# Substitutions in a nanobody against a Vulcanisaeta protein

The target was an aldehyde ferredoxin oxidoreductase C-terminal domain-containing protein from Vulcanisaeta.

Target sequence: MPLSTPPEPRDIKERILKRKGACSGSGCDAFAVWFGNEVAKYLWDHWGRELSRSGINWQKFLAILGNHTQELIDWAIRGTLSWDELLKIILGDTSIGATSTERRGGGILNYLG

Starting nanobody, numbered sequentially: QVQLVESGGGMVQPGGSLRLSCAASGFTVSDSSLSWVRRAPGKGPEWVSTILDGGGFTSYAESVEGRFTISRDNAKNTLYLQMNSLKPEDTALYYCAKTRMLGVFFLEEYWGQGTQVTVSS

Predicted starting complex, target first:
């Protein structure tokens, strides 16, 4: 069963940009943690039941999102990736009814520094 | 060998306060990134707060910022969550987790069984 297409969360995006503007330099670690969790919560509220039925629990989902941190930043902060493009990239790693990836590579696997 | 044991939950009226504790063994809390996460009945996990290793940098979910404070006591190897101005929406099983970073996300490596917080009139 395919995942729904949630609307772009404009209120979250506005808060991301406001909080990003309020942090500076290497002191933005707290912003990064908050930013990631707000987006993850939004998507999980829409997809969590279907992902769980496909064997993708919350931790696997966070790992998938973490491997797309650059695309999340491109969408939310840089404005160089549309919401729809972001969702297509994430859905490529989270297919319902298709083989989920266990691999952590350039997209899923290792930590971004 | 890594173990996390939560305590301090209970029933409290709206507007009340609770302090949760997370006693850690098998690792040093000051060397780790640690999070509080909650699960309301019938809901998935919701991140509450994170304290980063080494520093004192803390981060909070929008729904709890200004009301909750994460802290640690390195001498007791214990993580805390001070919860003030509690609302019925804060009712959940709260657990702490030792985490690792992936991108902008902190994945749970180890977690406790949790402690129940119930906020009702």
């Amino acid at each position: 069963m395919p995942l729904s297409t949630p609307p772009e969360p404009r209120d979250i995006k506005e808060r991301i940009l406001k909080r990003k503007g309020a942090c500076s330099g290497s002191g933005c670690d707290a912003f990064a943690v908050w930013f990631g969790n707000e987006v993850a919560k939004y998507l999980w509220d829409h997809w969590g039941r279907e992902l769980s039925r496909s064997g993708i629990n919350w931790q696997k989902f966070l790992a998938i999102l973490g491997n797309h941190t650059q695309e999340l930043i491109d969408w939310a902060i840089r404005g160089t990736l549309s919401w729809d493009e972001l969702l297509k990239i994430i859905l490529g790693d989270t297919s319902i009814g298709a083989t989920s990836t266990e691999r952590r590579g350039g997209g899923i696997l290792n930590y971004l520094g | 060998q890594v173990q996390l044991v939560e305590s301090g939950g209970g029933m409290v009226q709206p507007g009340g306060s609770l302090r949760l504790s997370c006693a850690a063994s098998g690792f040093t809390v000051s060397d780790s990134s640690l999070s509080w996460v909650r699960r309301a009945p019938g809901k998935g996990p919701e991140w509450v707060s994170t304290i980063l290793d080494g520093g004192g940098f803390t981060s909070y979910a929008e729904s709890v910022e200004g009301r909750f404070t994460i802290s640690r006591d390195n001498a007791k190897n214990t993580l805390y969550l001070q919860m003030n101005s509690l609302k019925p929406e804060d009712t959940a099983l709260y657990y702490c987790a030792k985490t690792r970073m992936l991108g902008v996300f902190f994945l749970e490596e180890y977690w406790g069984q949790g402690t129940q917080v119930t906020v009702s009139s």

All structures and binding outcomes here were computational predictions, and none was measured.

## T50V

T50, in the binder's CDR2, rested against target V33. Valine was predicted to bind about as well, and threonine stayed. Although similar in size, valine made no consistent target contact. Nearby, binder F57 gained packing while L52 lost some, so the shifts may have cancelled out.

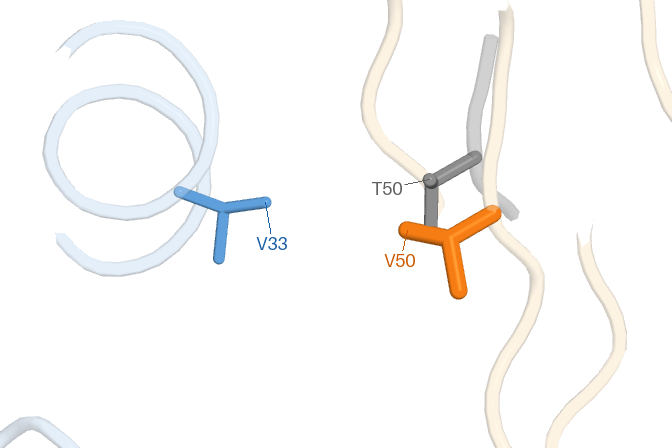
T50V beside target V33, with the old side chain gray, the new one orange and target residues blue. These views use one predicted model apiece and draw its polar contacts as dashes; the text follows the consensus of the predictions, so the two can differ.

## L107D

L107, in CDR3, lay against target L62 and A63. With aspartate there, the variant ranked far lower and was dropped. No reliable binding arrangement emerged, but a short, charged side chain was plausibly a poor match for this nonpolar patch.

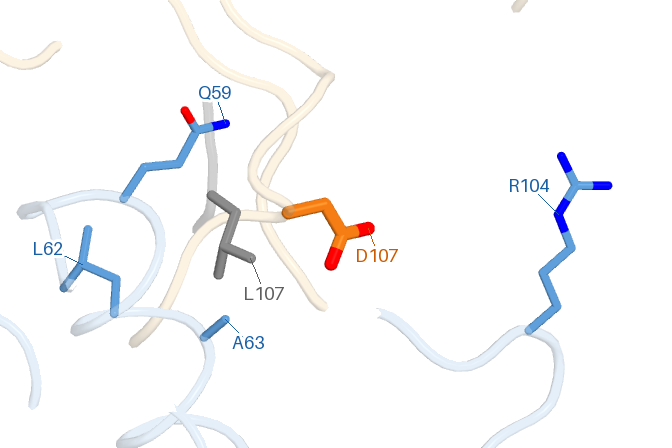
L107D with target Q59, L62, A63 and R104.

## E108Y

Its neighbor E108 touched target Q59 and hydrogen-bonded to it through both side chain and backbone. Tyrosine was predicted to bind better and entered the working design. The ring packed against target W58 and L62, and binder framework residues V37 and W111 also reached that tryptophan. This hydrophobic cluster was probably worth more than glutamate's side-chain hydrogen bond.

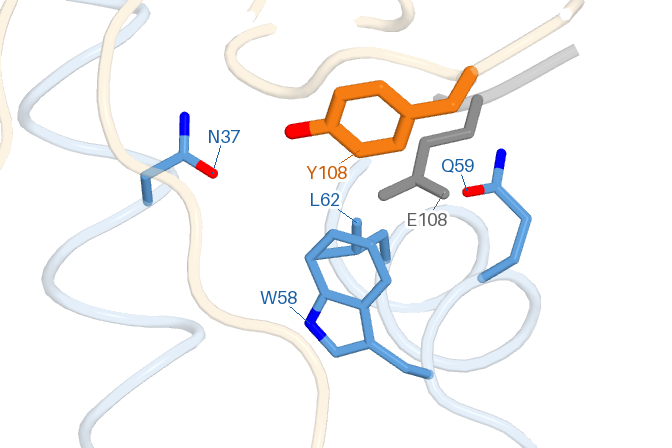
E108Y with target N37, W58, Q59 and L62.

## T58W

Binder T58, in CDR2, only grazed target A30. Tryptophan was expected to hurt and was not kept. The large ring added no packing, and binder S59 lost its hydrogen bond to the backbone of target W34, perhaps a sign that the bulk disturbed this strand.

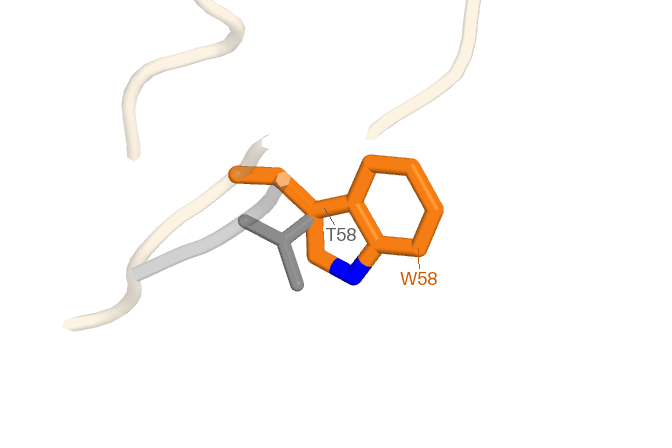
T58W, with no target residue near enough to draw.

## F57P

F57, also in CDR2, leaned on target S26 and G27. The proline variant ranked higher and became the working design. Proline kept the S26 contact, while binder L52 gained one with target V33. The benefit may have come from how the loop settled without the bulky phenyl ring.

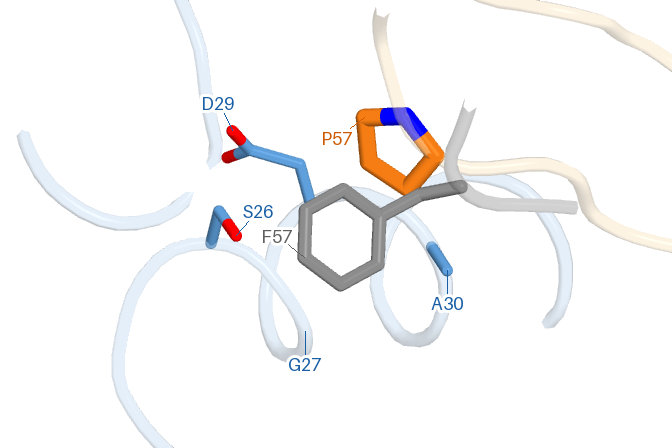
F57P with target S26, G27, D29 and A30.

## F106M

In CDR3, F106 touched target V33. Methionine was expected to help and was carried forward. It met the same valine, while binder V104 gained packing against target F35, and binder L107 against target L62. A slimmer, flexible side chain likely let its neighbors fit more closely.

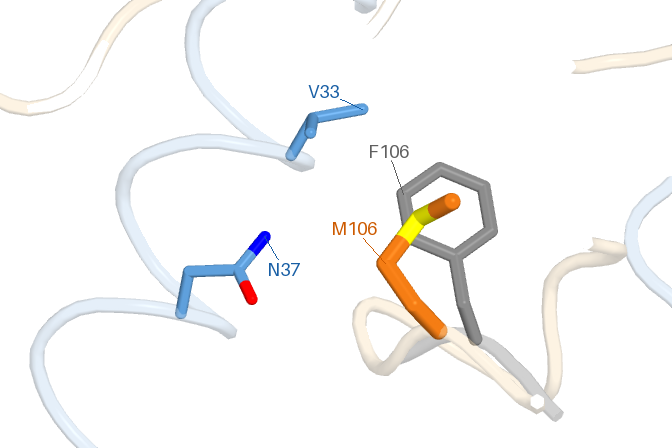
F106M with target V33 and N37.

## L52Y

L52, in CDR2, sat against target D29 and V33. Tyrosine was predicted to bind far worse, so leucine remained. The complex could not be modelled with confidence, which left crowding by the longer, rigid side chain as only a guess.

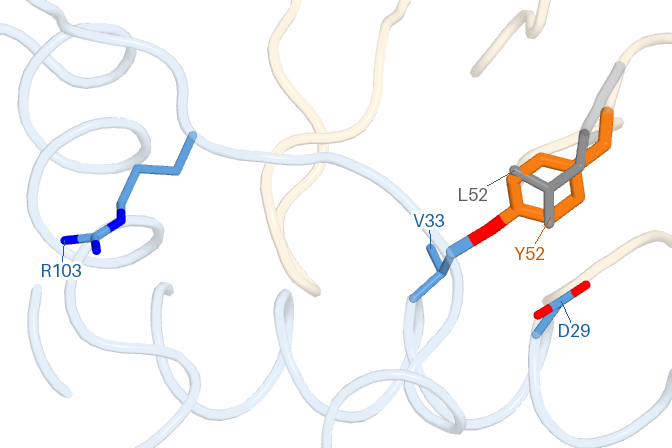
L52Y with target D29, V33 and R103.

## T50I

Binder T50, still touching target V33, was next changed to isoleucine. This variant ranked far lower and was set aside. The V33 contact survived, but CDR3 shifted. Despite some new packing, it lost contacts with target A63 and W58, and the hydrogen bond from binder V104's backbone to target T69. Since valine had been tolerated earlier, extra size seemed a likelier cause than the missing hydroxyl.

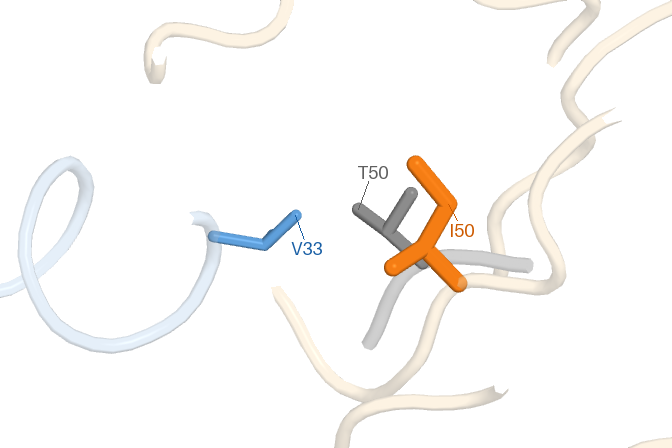
T50I with target V33.

## G103M

G103, in CDR3, lay just within reach of target G66, T69 and Y111. Methionine was expected to hurt badly and was not adopted. It packed against target T69 and G105 and formed backbone hydrogen bonds with target R103 and G105. However, binder V104 lost its bond to T69, and binder E62 its packing against target R15. The new contacts apparently displaced more useful ones.

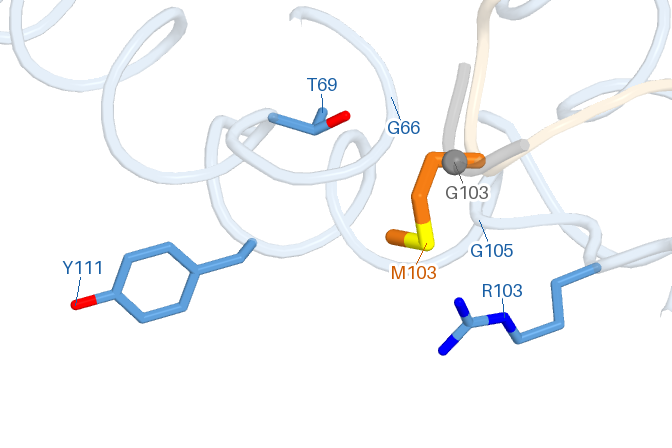
G103M with target G66, T69, R103, G105 and Y111.

## G103L

Leucine then replaced the same lightly contacting glycine. It ranked lower than the working design, and glycine stayed. Leucine reached target T69, R103 and Y111, but binder L102 came away from target A63 and G66, and V104 again lost its bond to T69. Both variants suggested that the loop needed glycine's small size or backbone freedom.

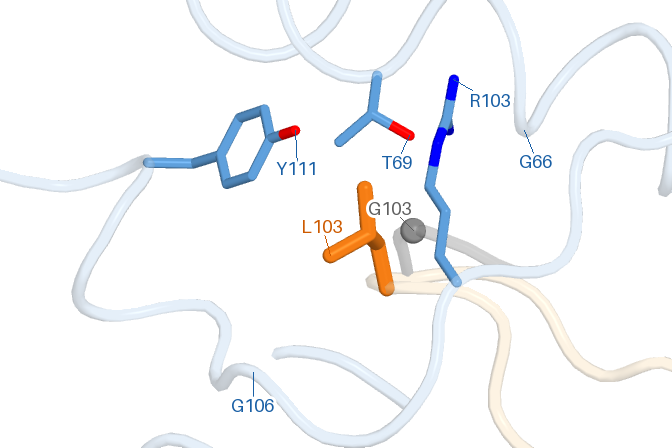
G103L with target G66, T69, R103, G106 and Y111.

## M101W

M101, another CDR3 residue, contacted target V33. The tryptophan variant was predicted to bind far worse and was discarded. It still touched V33, while binder V104 lost target G36 and binder F105 gained target L62. These modest changes did not explain so large a drop, though the ring may have strained the loop.

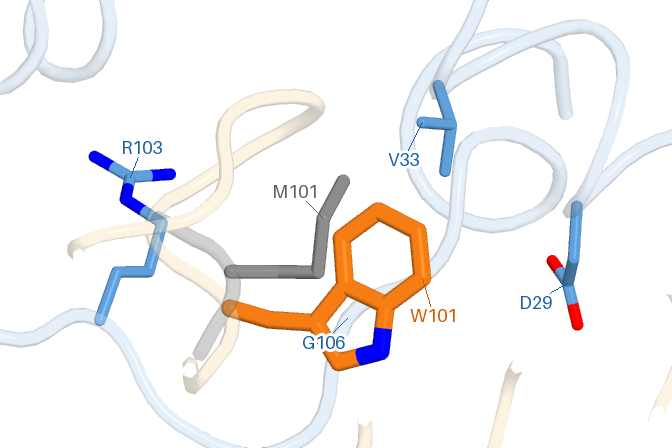
M101W with target D29, V33, R103 and G106.

## S59N

S59, in CDR2, hydrogen-bonded to the backbone of target A30 and W34 and nestled against A30 and V33. Asparagine ranked far lower and was left behind. It preserved the packing but neither hydrogen bond. Its larger amide may have fitted poorly so near the target backbone, burying polar atoms without partners.

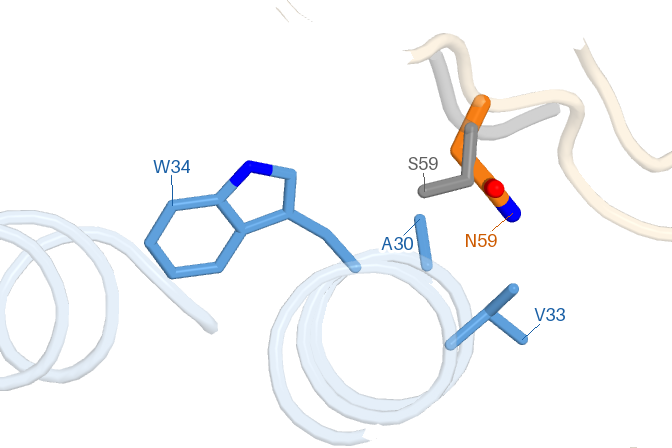
S59N with target A30, V33 and W34.

## P57A

The working design's P57 touched target S26 and A30. Alanine left predicted binding essentially unchanged, and proline was retained. Alanine only brushed target S26 and D29, which suggested that the earlier gain owed more to removing phenylalanine than to proline's rigidity.

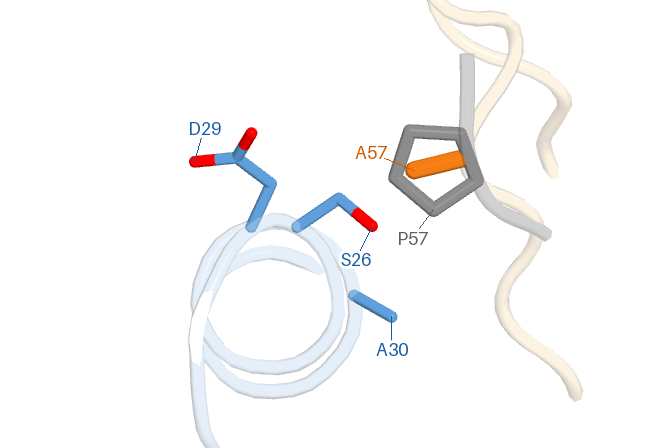
P57A with target S26, D29 and A30.

## L107E

Binder L107, still against target L62 and A63, was changed to glutamate. The variant ranked about level, so leucine stayed. Glutamate held no stable contact, and binder Y108 lost a backbone hydrogen bond to target Q59. Leucine's packing thus appeared dispensable. Glutamate's length may have let its charge reach solvent where aspartate's could not, although the working design had also changed between those variants.

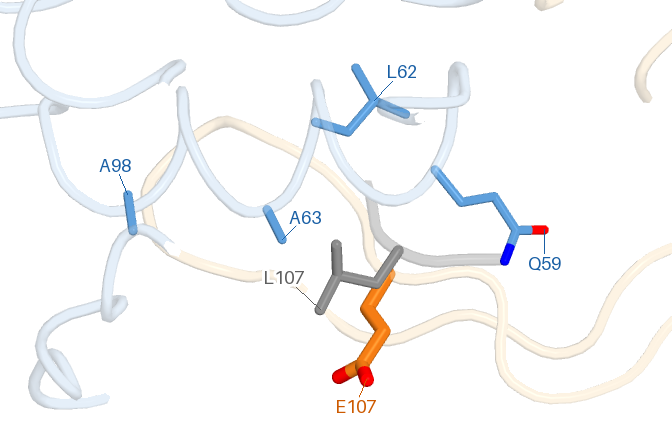
L107E with target Q59, L62, A63 and A98.

## S59A

Alanine removed the hydroxyl through which binder S59 bonded to target A30 and W34. It was expected to make little difference, and serine was kept. Packing against target A30 and V33 persisted. The hydrogen bonds therefore seemed optional, pointing to size or buried polarity as asparagine's problem.

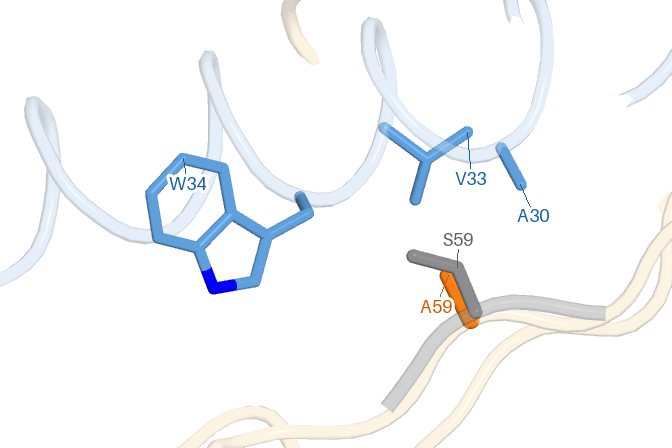
S59A with target A30, V33 and W34.

## V104F

V104, in CDR3, sat among target A32, F35, G36, T69 and I108, with its backbone bonded to T69. Phenylalanine was predicted to bind better and joined the working design. It kept that bond and the packing against A32, F35 and T69, and traded G36 and I108 for target I73, Y111 and L112. The ring probably filled a hydrophobic pocket that valine had only partly occupied.

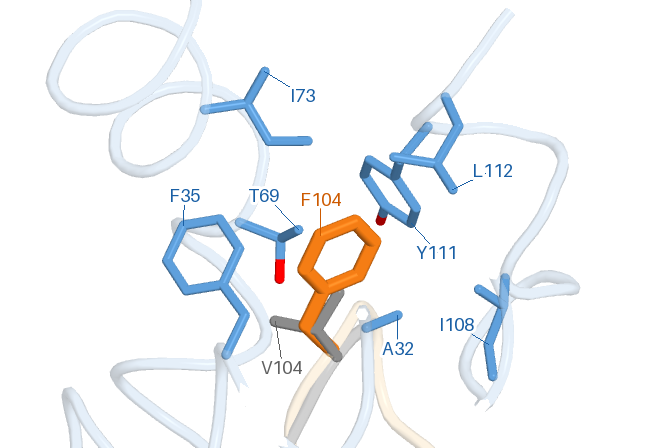
V104F with target A32, F35, T69, I73, I108, Y111 and L112.

## T99A

T99, at the base of CDR3, had no lasting contact with the target. Alanine ranked about the same and was not carried forward. It also stayed clear of the target, and binder L102 lost its contact with target R103 at no evident cost.

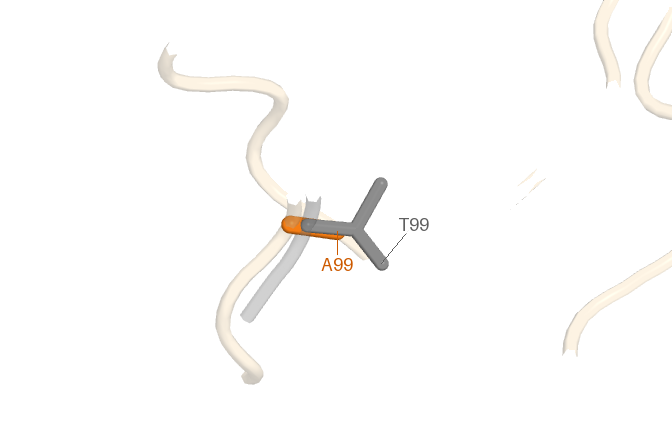
T99A, with no target residue near enough to draw.

## E108Y+F57P+F106M+V104F

The best design combined these four substitutions. It ranked far higher than the starting nanobody and had a confidently predicted interface.

Final sequence: QVQLVESGGGMVQPGGSLRLSCAASGFTVSDSSLSWVRRAPGKGPEWVSTILDGGGPTSYAESVEGRFTISRDNAKNTLYLQMNSLKPEDTALYYCAKTRMLGFFMLYEYWGQGTQVTVSS

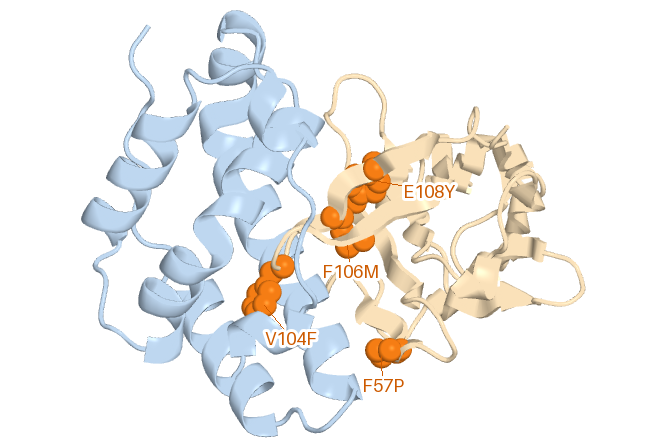
The final complex, with the target pale blue, the binder pale orange and the substituted side chains as orange spheres.

## What the predictions favored

The predictions favored a hydrophobic CDR3 with aromatic side chains where the target had room. Binder F104 occupied the pocket around target F35, I73 and Y111, with its backbone bonded to T69. Binder F105 lay against target L65 and L72, while Y108 joined framework V37, P45 and W111 around target W58. Binder W47 covered target V33, W34 and N37, and E62 and E65 formed salt bridges with target R15 and R19, though these framework positions and F105 were never varied.

Around target A30 and V33, modest size was preferred: threonine or valine at binder position 50, leucine at 52, proline or alanine at 57, serine or alanine at 59, and flexible methionine at 101 and 106. The changes to avoid were extra bulk at 50, 52, 58, 59 or 101, aspartate at 107, and large replacements for G103, which ranked lower even when they made new contacts.